Designing a minibinder against an actinomycete cupin domain

The target was a cupin type-2 domain-containing protein from Actinomycetes, and the binder was a 63-residue miniprotein.

Target sequence: MVAESSEHVDYVRADAQPPRLWRHEDLAQEYPGQRGRWIIPPDPRGWSGILLAEWELTKAGWEDVHPQDETNYVLDGELHVETGGSTVIARKGDSVQVVAGQIGRYWAPRYARMLTVQGPNPTGIEAPPGTHWDIETDGS

Starting binder sequence: DYERKAERLFRRYNRLVTEAMDDANEASGGEPLTLEQIRALYERTYPLKEKYEREMEELEAAR

Backbone model:
């Protein structure tokens, strides 16, 4: 006979969480030559931590402005970044930041893949929509 | 056709947002935008995004 009281304990742990996995192949095309997805999305109530997303550009560019700092870590390729009248090229292993409120222009003449880390944004104000452009291959 | 109409809708939307962003940058004198200025830019541009999304939904439904 199974003893009920002496062997019964509450082993249910409601707070256990499995690992969460985001796969690269699950990026969604947002524009021609631009794919991305949130990993940690913005919180409209405000956040003191980070937002996190993976994104990539292929012969394309993107321009936006955020109420929070945006730091891009380059996973592959070459990302051009223009902000405050200056341009840099970030390559695999480099990080580049555009500060809160400053317009950032990001483009990849061939390809760039980034992990973007942004924040904090204590107010939760949403960023305005950004703009996208294509980069034509110059055959001249 | 669908591809031509979709491209026209996108180009118009993109141009309007670019104009709004350029206007904000000029008004700030090239300095980082304040939270109030970012909120104003959002309020000007978010309706443009919503209109574009509705127009694309209508175009897709008619495809």
């Amino acid at each position: 006979m199974v003893a009920e009281s002496s062997e019964h304990v509450d082993y249910v742990r409601a707070d256990a969480q499995p690992p969460r996995l985001w796969r690269h192949e699950d990026l969604a095309q947002e524009y021609p030559g631009q794919r991305g997805r949130w990993i940690i999305p913005p919180d409209p109530r405000g956040w003191s931590g980070i937002l996190l997303a993976e994104w990539e550009l292929t012969k394309a560019g993107w321009e936006d402005v955020h109420p929070q700092d945006e730091t891009n870590y380059v996973l592959d390729g070459e990302l051009h970044v223009e902000t405050g009248g200056s341009t840099v090229i970030a390559r695999k292993g480099d990080s580049v930041q555009v500060v809160a409120g400053q317009i950032g222009r990001y483009w990849a003449p061939r390809y760039a893949r980034m992990l973007t880390v942004q924040g904090p944004n204590p107010t939760g104000i949403e960023a305005p929509p950004g703009t996208h452009w294509d980069i034509e291959t110059d055959g001249s | 056709d669908y591809e031509r109409k979709a491209e026209r809708l996108f180009r118009r939307y993109n141009r309007l947002v670019t104009e709004a962003m350029d206007d904000a940058n000029e008004a700030s004198g090239g300095e980082p935008l304040t939270l109030e200025q970012i909120r104003a830019l959002y309020e000007r541009t978010y309706p443009l995004k919503e209109k574009y999304e509705r127009e694309m939904e209508e175009l897709e439904a008619a495809r």

The site on the target combined strand residues (Tyr31, Glu63, Asp64, Thr131 and His132) with loops around Val65 to Pro67, Ala100 to Ile103, and Ile125 to Gly130. The binder faced it with two helices and their connecting loop. All structures and binding outcomes here were predicted by computer modelling, and none was measured. Each variant was made from, and compared with, the best design up to that point, called the reference.

1. The sequence containing T18H was predicted to bind more tightly than the starting design. On the binder's first helix, Thr18 had only grazed the target's Thr131, whereas the longer histidine formed a hydrogen bond with the target's Glu63. This new polar contact probably outweighed the loss of contact between binder Arg39 and target Ile125. The variant became the reference.

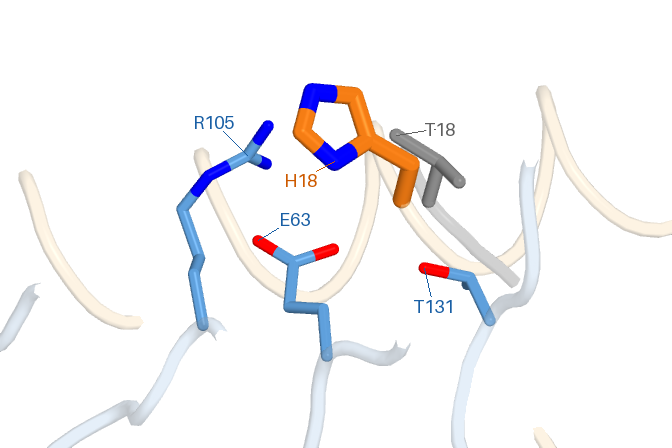
T18H beside target Glu63, Arg105 and Thr131, with the old side chain in gray, the new one in orange and target residues in blue. Throughout, dashed lines are the polar contacts of just the one model drawn; the discussion ignores those that don't recur across predictions.

2. Binding-wise, the L35M variant was predicted to be essentially unchanged. On the second helix, methionine lay against the target's Pro67 and Ile125 just as leucine had, so one hydrophobic side chain seemed to stand in for the other. A new salt bridge between binder Asp22 and target Arg105 brought no evident benefit, and the reference was kept.

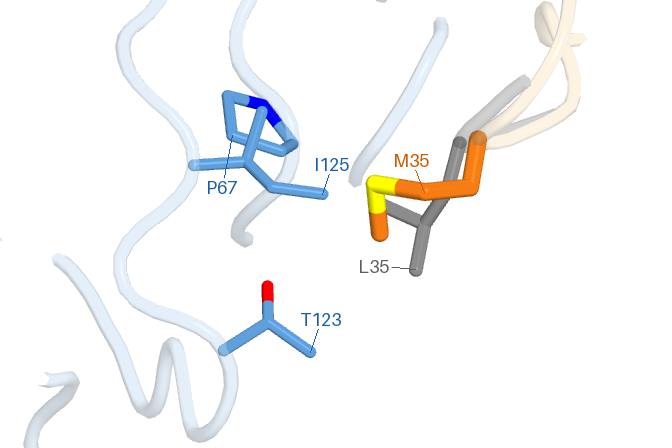
L35M with target Pro67, Thr123 and Ile125.

3. In terms of predicted binding, N25V made the binder inferior to the reference. Both asparagine and valine at this first-helix position rested on the target's Ile103, and binder Met21 even gained contact with target Gly130. The contacts did not explain the decline, and the mutation was dropped.

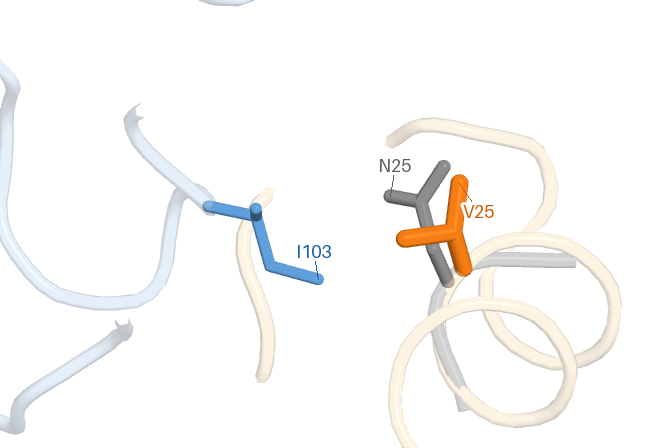
N25V with target Ile103.

4. There was reason to expect that Y13F, H18N and Y46R together made binding weaker. On the first helix, Phe13 sat more fully on the target's Pro129 than tyrosine had, and Asn18 kept the hydrogen bond to target Glu63 while also touching Thr131. On the second, Arg46 had no lasting contact where tyrosine had brushed Pro129. Binder Arg39 regained target Ile125, but Ile38 and Lys49 lost target Pro128 and Pro129, respectively. Poorer coverage of these prolines may have been the cost, though no single mutation could be blamed.

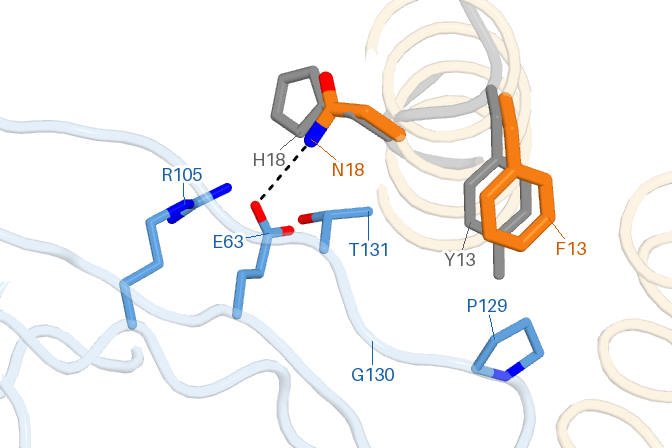
H18N and Y13F with target Glu63, Arg105, Pro129, Gly130 and Thr131.

5. The sequence containing Y13H, H18Q and M21Q was predicted to bind far more loosely. The binder's His13 gave up tyrosine's light touch on target Pro129, while both glutamines formed hydrogen bonds to target Glu63 and Thr131. However, Gln21 lost methionine's packing against the target's Glu63, Asp64 and Ile103. Exposed polar groups already bond to water, so the added hydrogen bonds may have been poor compensation for that packing.

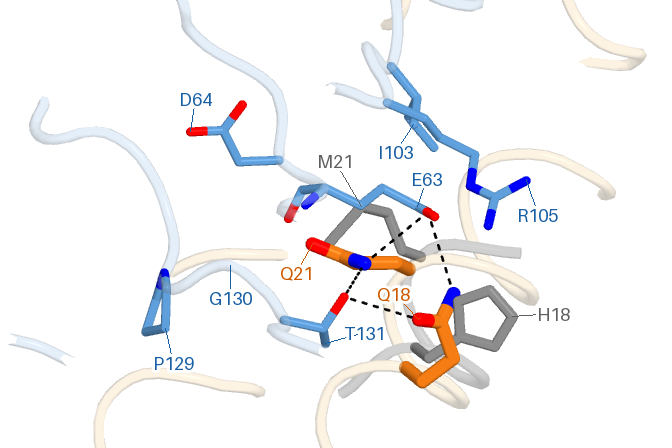
M21Q and H18Q with target Glu63, Asp64, Ile103 and Thr131.

6. Binding-wise, the variant with V17I, P32I and L35Y was predicted to be severely impaired. The binder's Val17 had sat against target Thr131, but isoleucine only skimmed Pro129, Gly130 and Thr131. In the binder's loop, Ile32 kept proline's contact with target Gly101 and added Gln102, while Tyr35 met the same target residues as leucine, Pro67 and Ile125. These modest changes did not account for so large a decline, although removing proline might have loosened the loop.

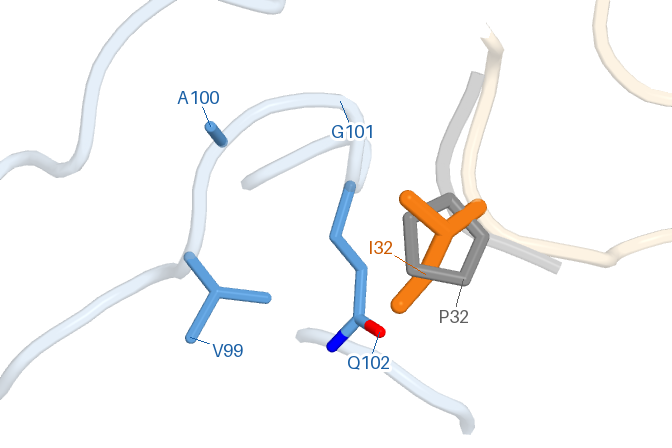
P32I with target Val99, Ala100, Gly101 and Gln102.

7. In terms of predicted binding, M21R, L35D and Y42A together made the binder superior to the reference. The binder's Arg21 kept methionine's contacts with target Glu63, Asp64 and Ile103, extended to Val65 and Thr131, and formed a salt bridge with Glu63 and a hydrogen bond with Thr131. Arginine's long stem and charged tip seemed well suited to this mixed acidic and hydrophobic patch, although binder His18 lost its own bond to Glu63.

On the second helix, Asp35 kept target Ile125 but lost Pro67, and binder Arg39 returned to Ile125. Ala42 retained only Pro128 of the target's Glu126 to Pro128 stretch, and binder Tyr46 took over the hydrogen bond to Glu126, perhaps using the vacated room. No mutation was tested alone, and all three entered the new reference alongside T18H.

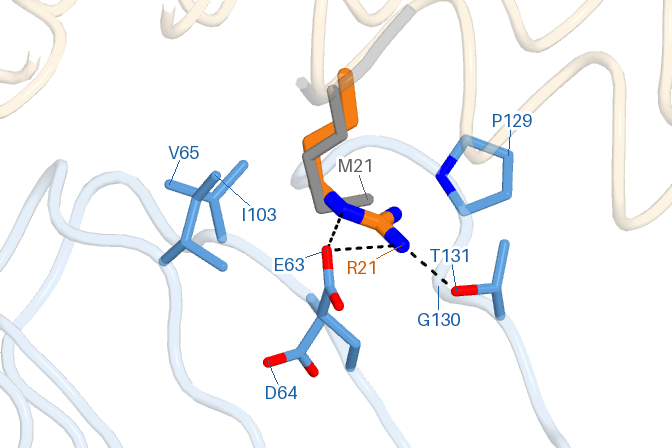
M21R with target Glu63, Asp64, Val65, Ile103 and Thr131.

8. There was reason to expect that F10S, L41S and Y46W made binding weaker. The binder's Ser10 lost phenylalanine's contacts with target Tyr31 and His132, and Ser41 scarcely reached Pro128, which leucine had covered. Trp46 preserved tyrosine's packing and its hydrogen bond to the backbone of target Ala127, but not the bond to Glu126. Binder Val17 also slipped off target Pro129, and Arg21 off Asp64 and Val65. New hydrogen bonds from the binder's Tyr13, His18 and Lys49 apparently could not offset these losses.

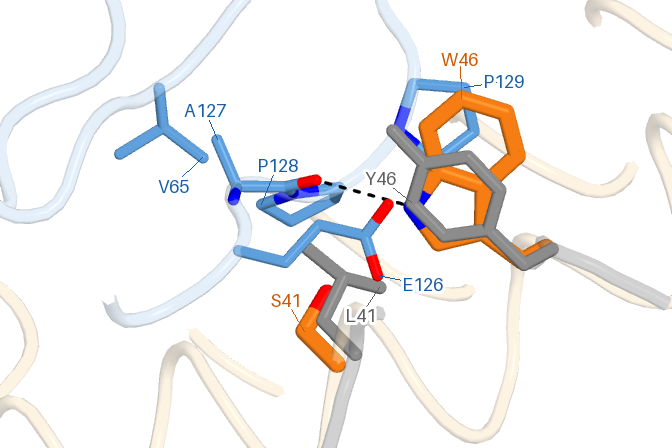
Y46W and L41S with target Val65 and Glu126 to Pro129.

9. The sequence containing F10M, R39I and L41I was predicted to bind more loosely. The binder's Met10 lost target Tyr31 and only brushed His132, while Ile39 and Ile41 kept their predecessors' contacts with target Ile125 and Pro128, respectively. Binder His18 gained target Thr131 and Ile38 gained His66, but Val17 and Arg21 lost the same contacts as in the previous variant. Both variants lacked Phe10, suggesting that its ring helped seat the first helix, although both also replaced Leu41.

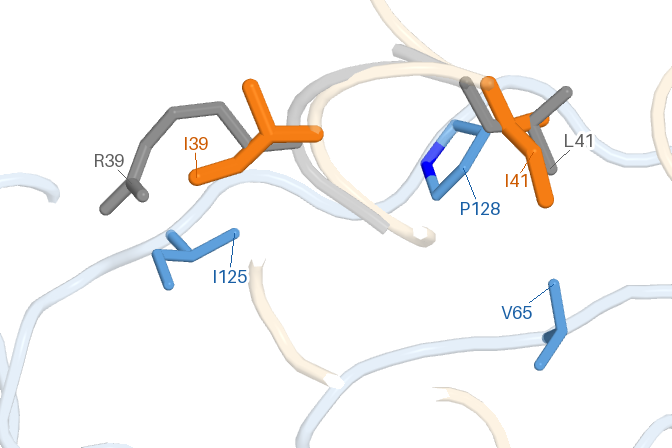
L41I and R39I with target Val65, Ile125 and Pro128.

10. Binding-wise, the L41R variant was predicted to be greatly impaired, and the model could not place it reliably on the target. On the second helix, Leu41 had rested against the target's Pro128. A long, charged side chain was probably a poor match for that nonpolar ring, though the new contacts could not be assessed.

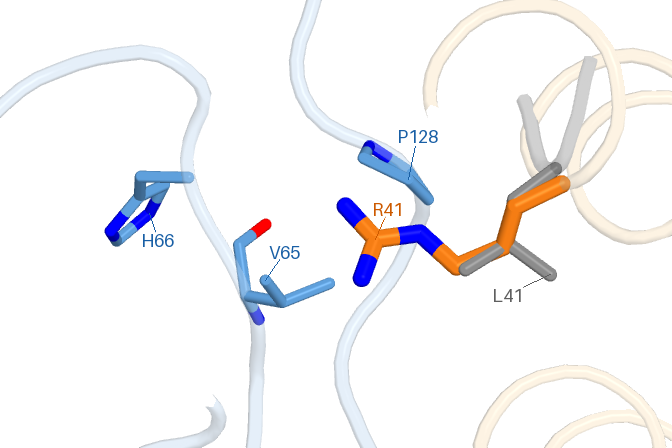
L41R laid onto the reference pose, with target Val65, His66 and Pro128.

11. In terms of predicted binding, T45V made the binder inferior to the reference. Valine resembles threonine in shape but lacks its hydroxyl, and it kept the second helix in contact with the target's Pro129. However, binder Val17 lost Pro129 and binder Tyr46 lost Pro128, so the swap may have disturbed how its neighbors fitted around the prolines.

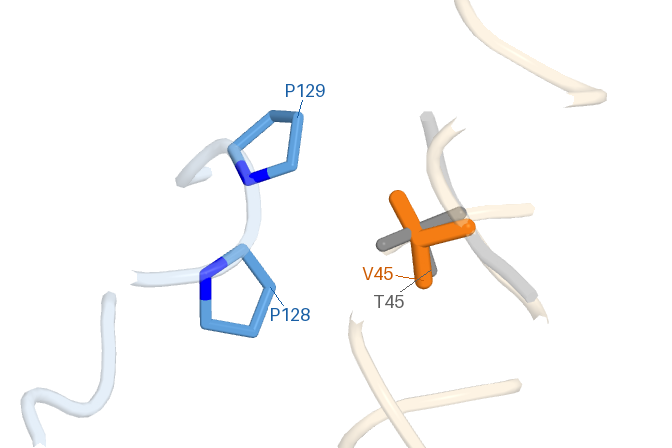
T45V with target Pro128 and Pro129.

12. There was reason to expect that I38E made binding far weaker, and no trustworthy bound arrangement emerged. The binder's Ile38 had lain against both Pro67 and Pro128 of the target. Glutamate would have put a negative charge against these nonpolar rings, probably at the cost of shedding water without finding a charged partner.

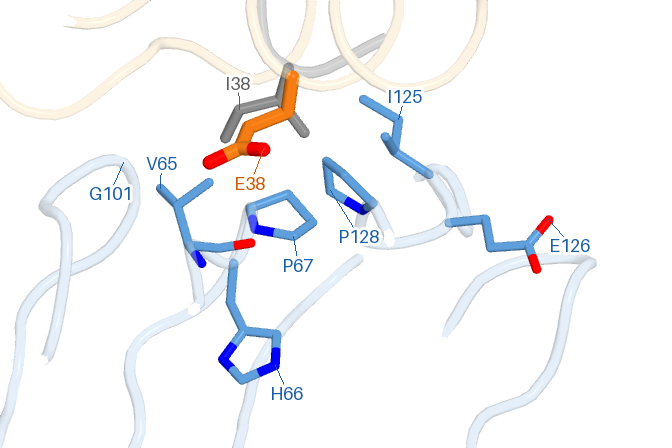
I38E laid onto the reference pose, with target Val65, His66, Pro67 and Pro128.

13. The sequence containing L33M was predicted to bind about as tightly as the reference, which was retained. Like leucine, methionine in the binder's loop nestled against target Val65 and Gly101. The main-chain hydrogen bond to Gly101 also survived, as might be expected when a side chain is exchanged for a similar one.

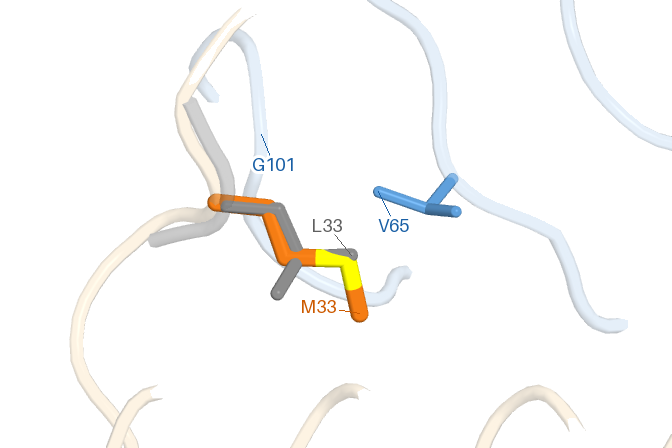
L33M with target Val65 and Gly101.

14. Binding-wise, the variant with V17R, R21T and P32A was predicted to be severely impaired. The binder's Arg17 kept valine's contacts with target Pro129 and Thr131 and bonded to the backbone of Gly130, while Ala32 still touched target Gly101. The short Thr21, however, retained only target Ile103, giving up the salt bridge and the rest of arginine's network. That loss was a plausible cause, although binder Lys49 also left target Pro129. A restored bond from binder His18 to target Glu63 did not rescue the variant.

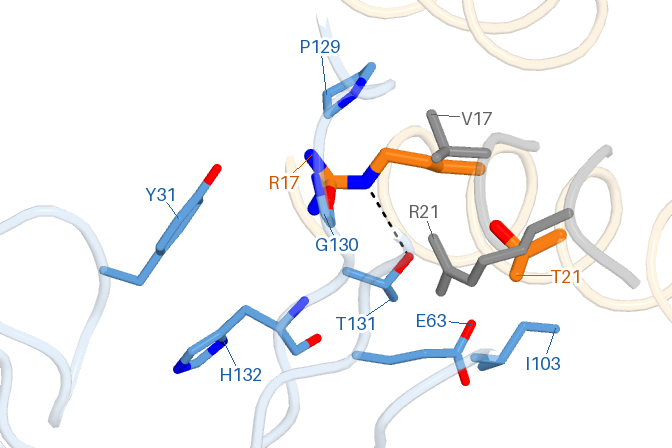
R21T and V17R with target Glu63, Ile103, Pro129, Gly130 and Thr131.

15. In terms of predicted binding, R21Q, L33Y and K49F made the binder far inferior to the reference, and its position on the target was uncertain. The mutations removed the charge that had paired with target Glu63, put a bulky ring where leucine had met target Val65 and Gly101, and replaced the lysine lying on target Pro129. Their effects could not be separated, though the earlier variant with glutamine at binder position 21 had also fared badly.

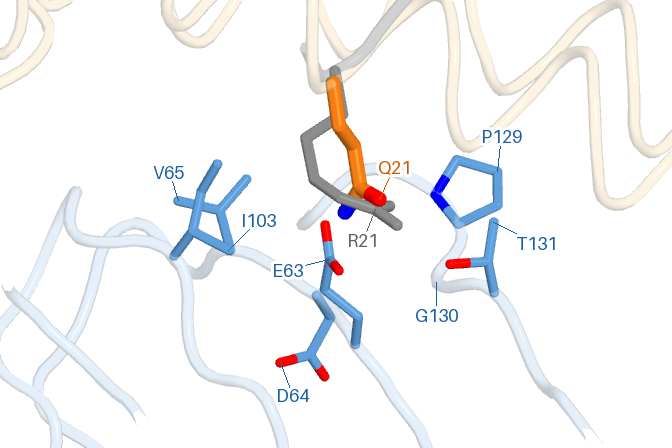
R21Q laid onto the reference pose, with target Glu63, Asp64, Val65, Ile103 and Thr131.

16. There was reason to expect that N14Q, I38L and Y46R made binding neither stronger nor weaker. Like asparagine, the binder's Gln14 touched target Thr131 and bonded to the backbone of His132. Leu38 kept both target prolines, Pro67 and Pro128, and added Val65 and His66. Arg46 traded tyrosine's packing and hydrogen bonds for a salt bridge with target Glu126, while binder Lys49 lost target Pro129. Gains and losses may have cancelled, and the reference stood.

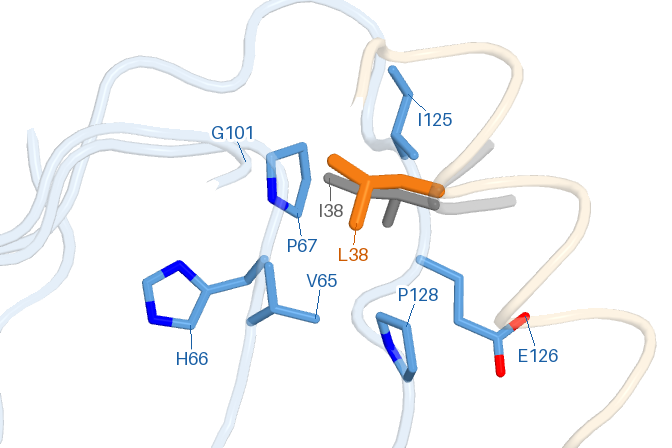
I38L with target Val65, His66, Pro67 and Pro128.

17. The sequence containing D22N was predicted to bind with much the same tightness. On the first helix, Asp22 had sat near the target's like-charged Glu63, whereas neutral asparagine just skimmed Glu63 and Ile103. Any repulsion had apparently been mild, and the mutation was not carried forward.

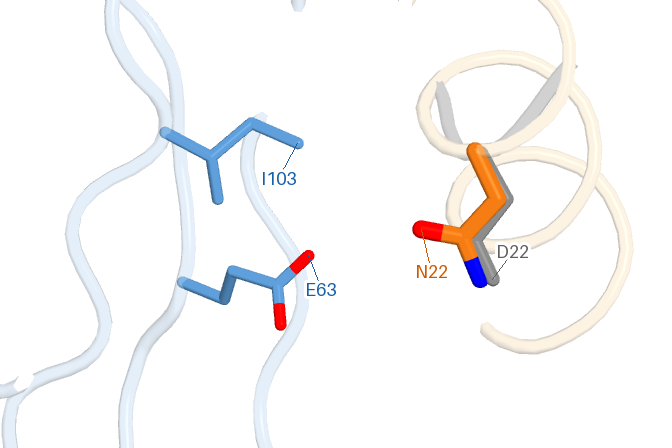
D22N with target Glu63 and Ile103.

The best design overall was variant 7, carrying T18H, M21R, L35D and Y42A. It was predicted to bind far better than the starting design, and its interface was modelled with confidence.

Final binder sequence: DYERKAERLFRRYNRLVHEARDDANEASGGEPLTDEQIRALAERTYPLKEKYEREMEELEAAR

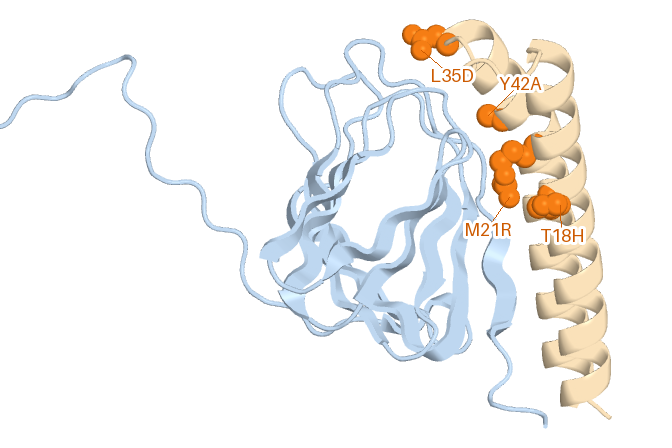
The final complex, with the target in pale blue, the binder in pale orange and side chains that differ from the start as orange spheres.

On the binder's first helix, the predictions favored a long side chain at position 21, ideally arginine, able to lie on target Ile103 while pairing with Glu63. Variants with glutamine or threonine there fared badly, though always alongside other mutations. The predictions also favored His18 over threonine and Asn25 over valine, and more tentatively Phe10 against target Tyr31 and His132 and Val17 against Pro129 and Thr131.

In the loop, they favored leucine or methionine at binder position 33, beside target Val65 and Gly101. On the second helix, they favored aliphatic cover for target Pro67 and Pro128, with isoleucine or perhaps leucine at position 38 and leucine at 41. Thr45 was preferred against target Pro129, and Ala42 with Tyr46 suited the stretch around Glu126, although arginine at 46 was tolerated in one combination.

The clearest things to avoid were glutamate at binder position 38 and arginine at 41, each of which put a charge where a hydrophobic side chain had met proline. More broadly, the predictions favored preserving close packing over trading it for extra hydrogen bonds.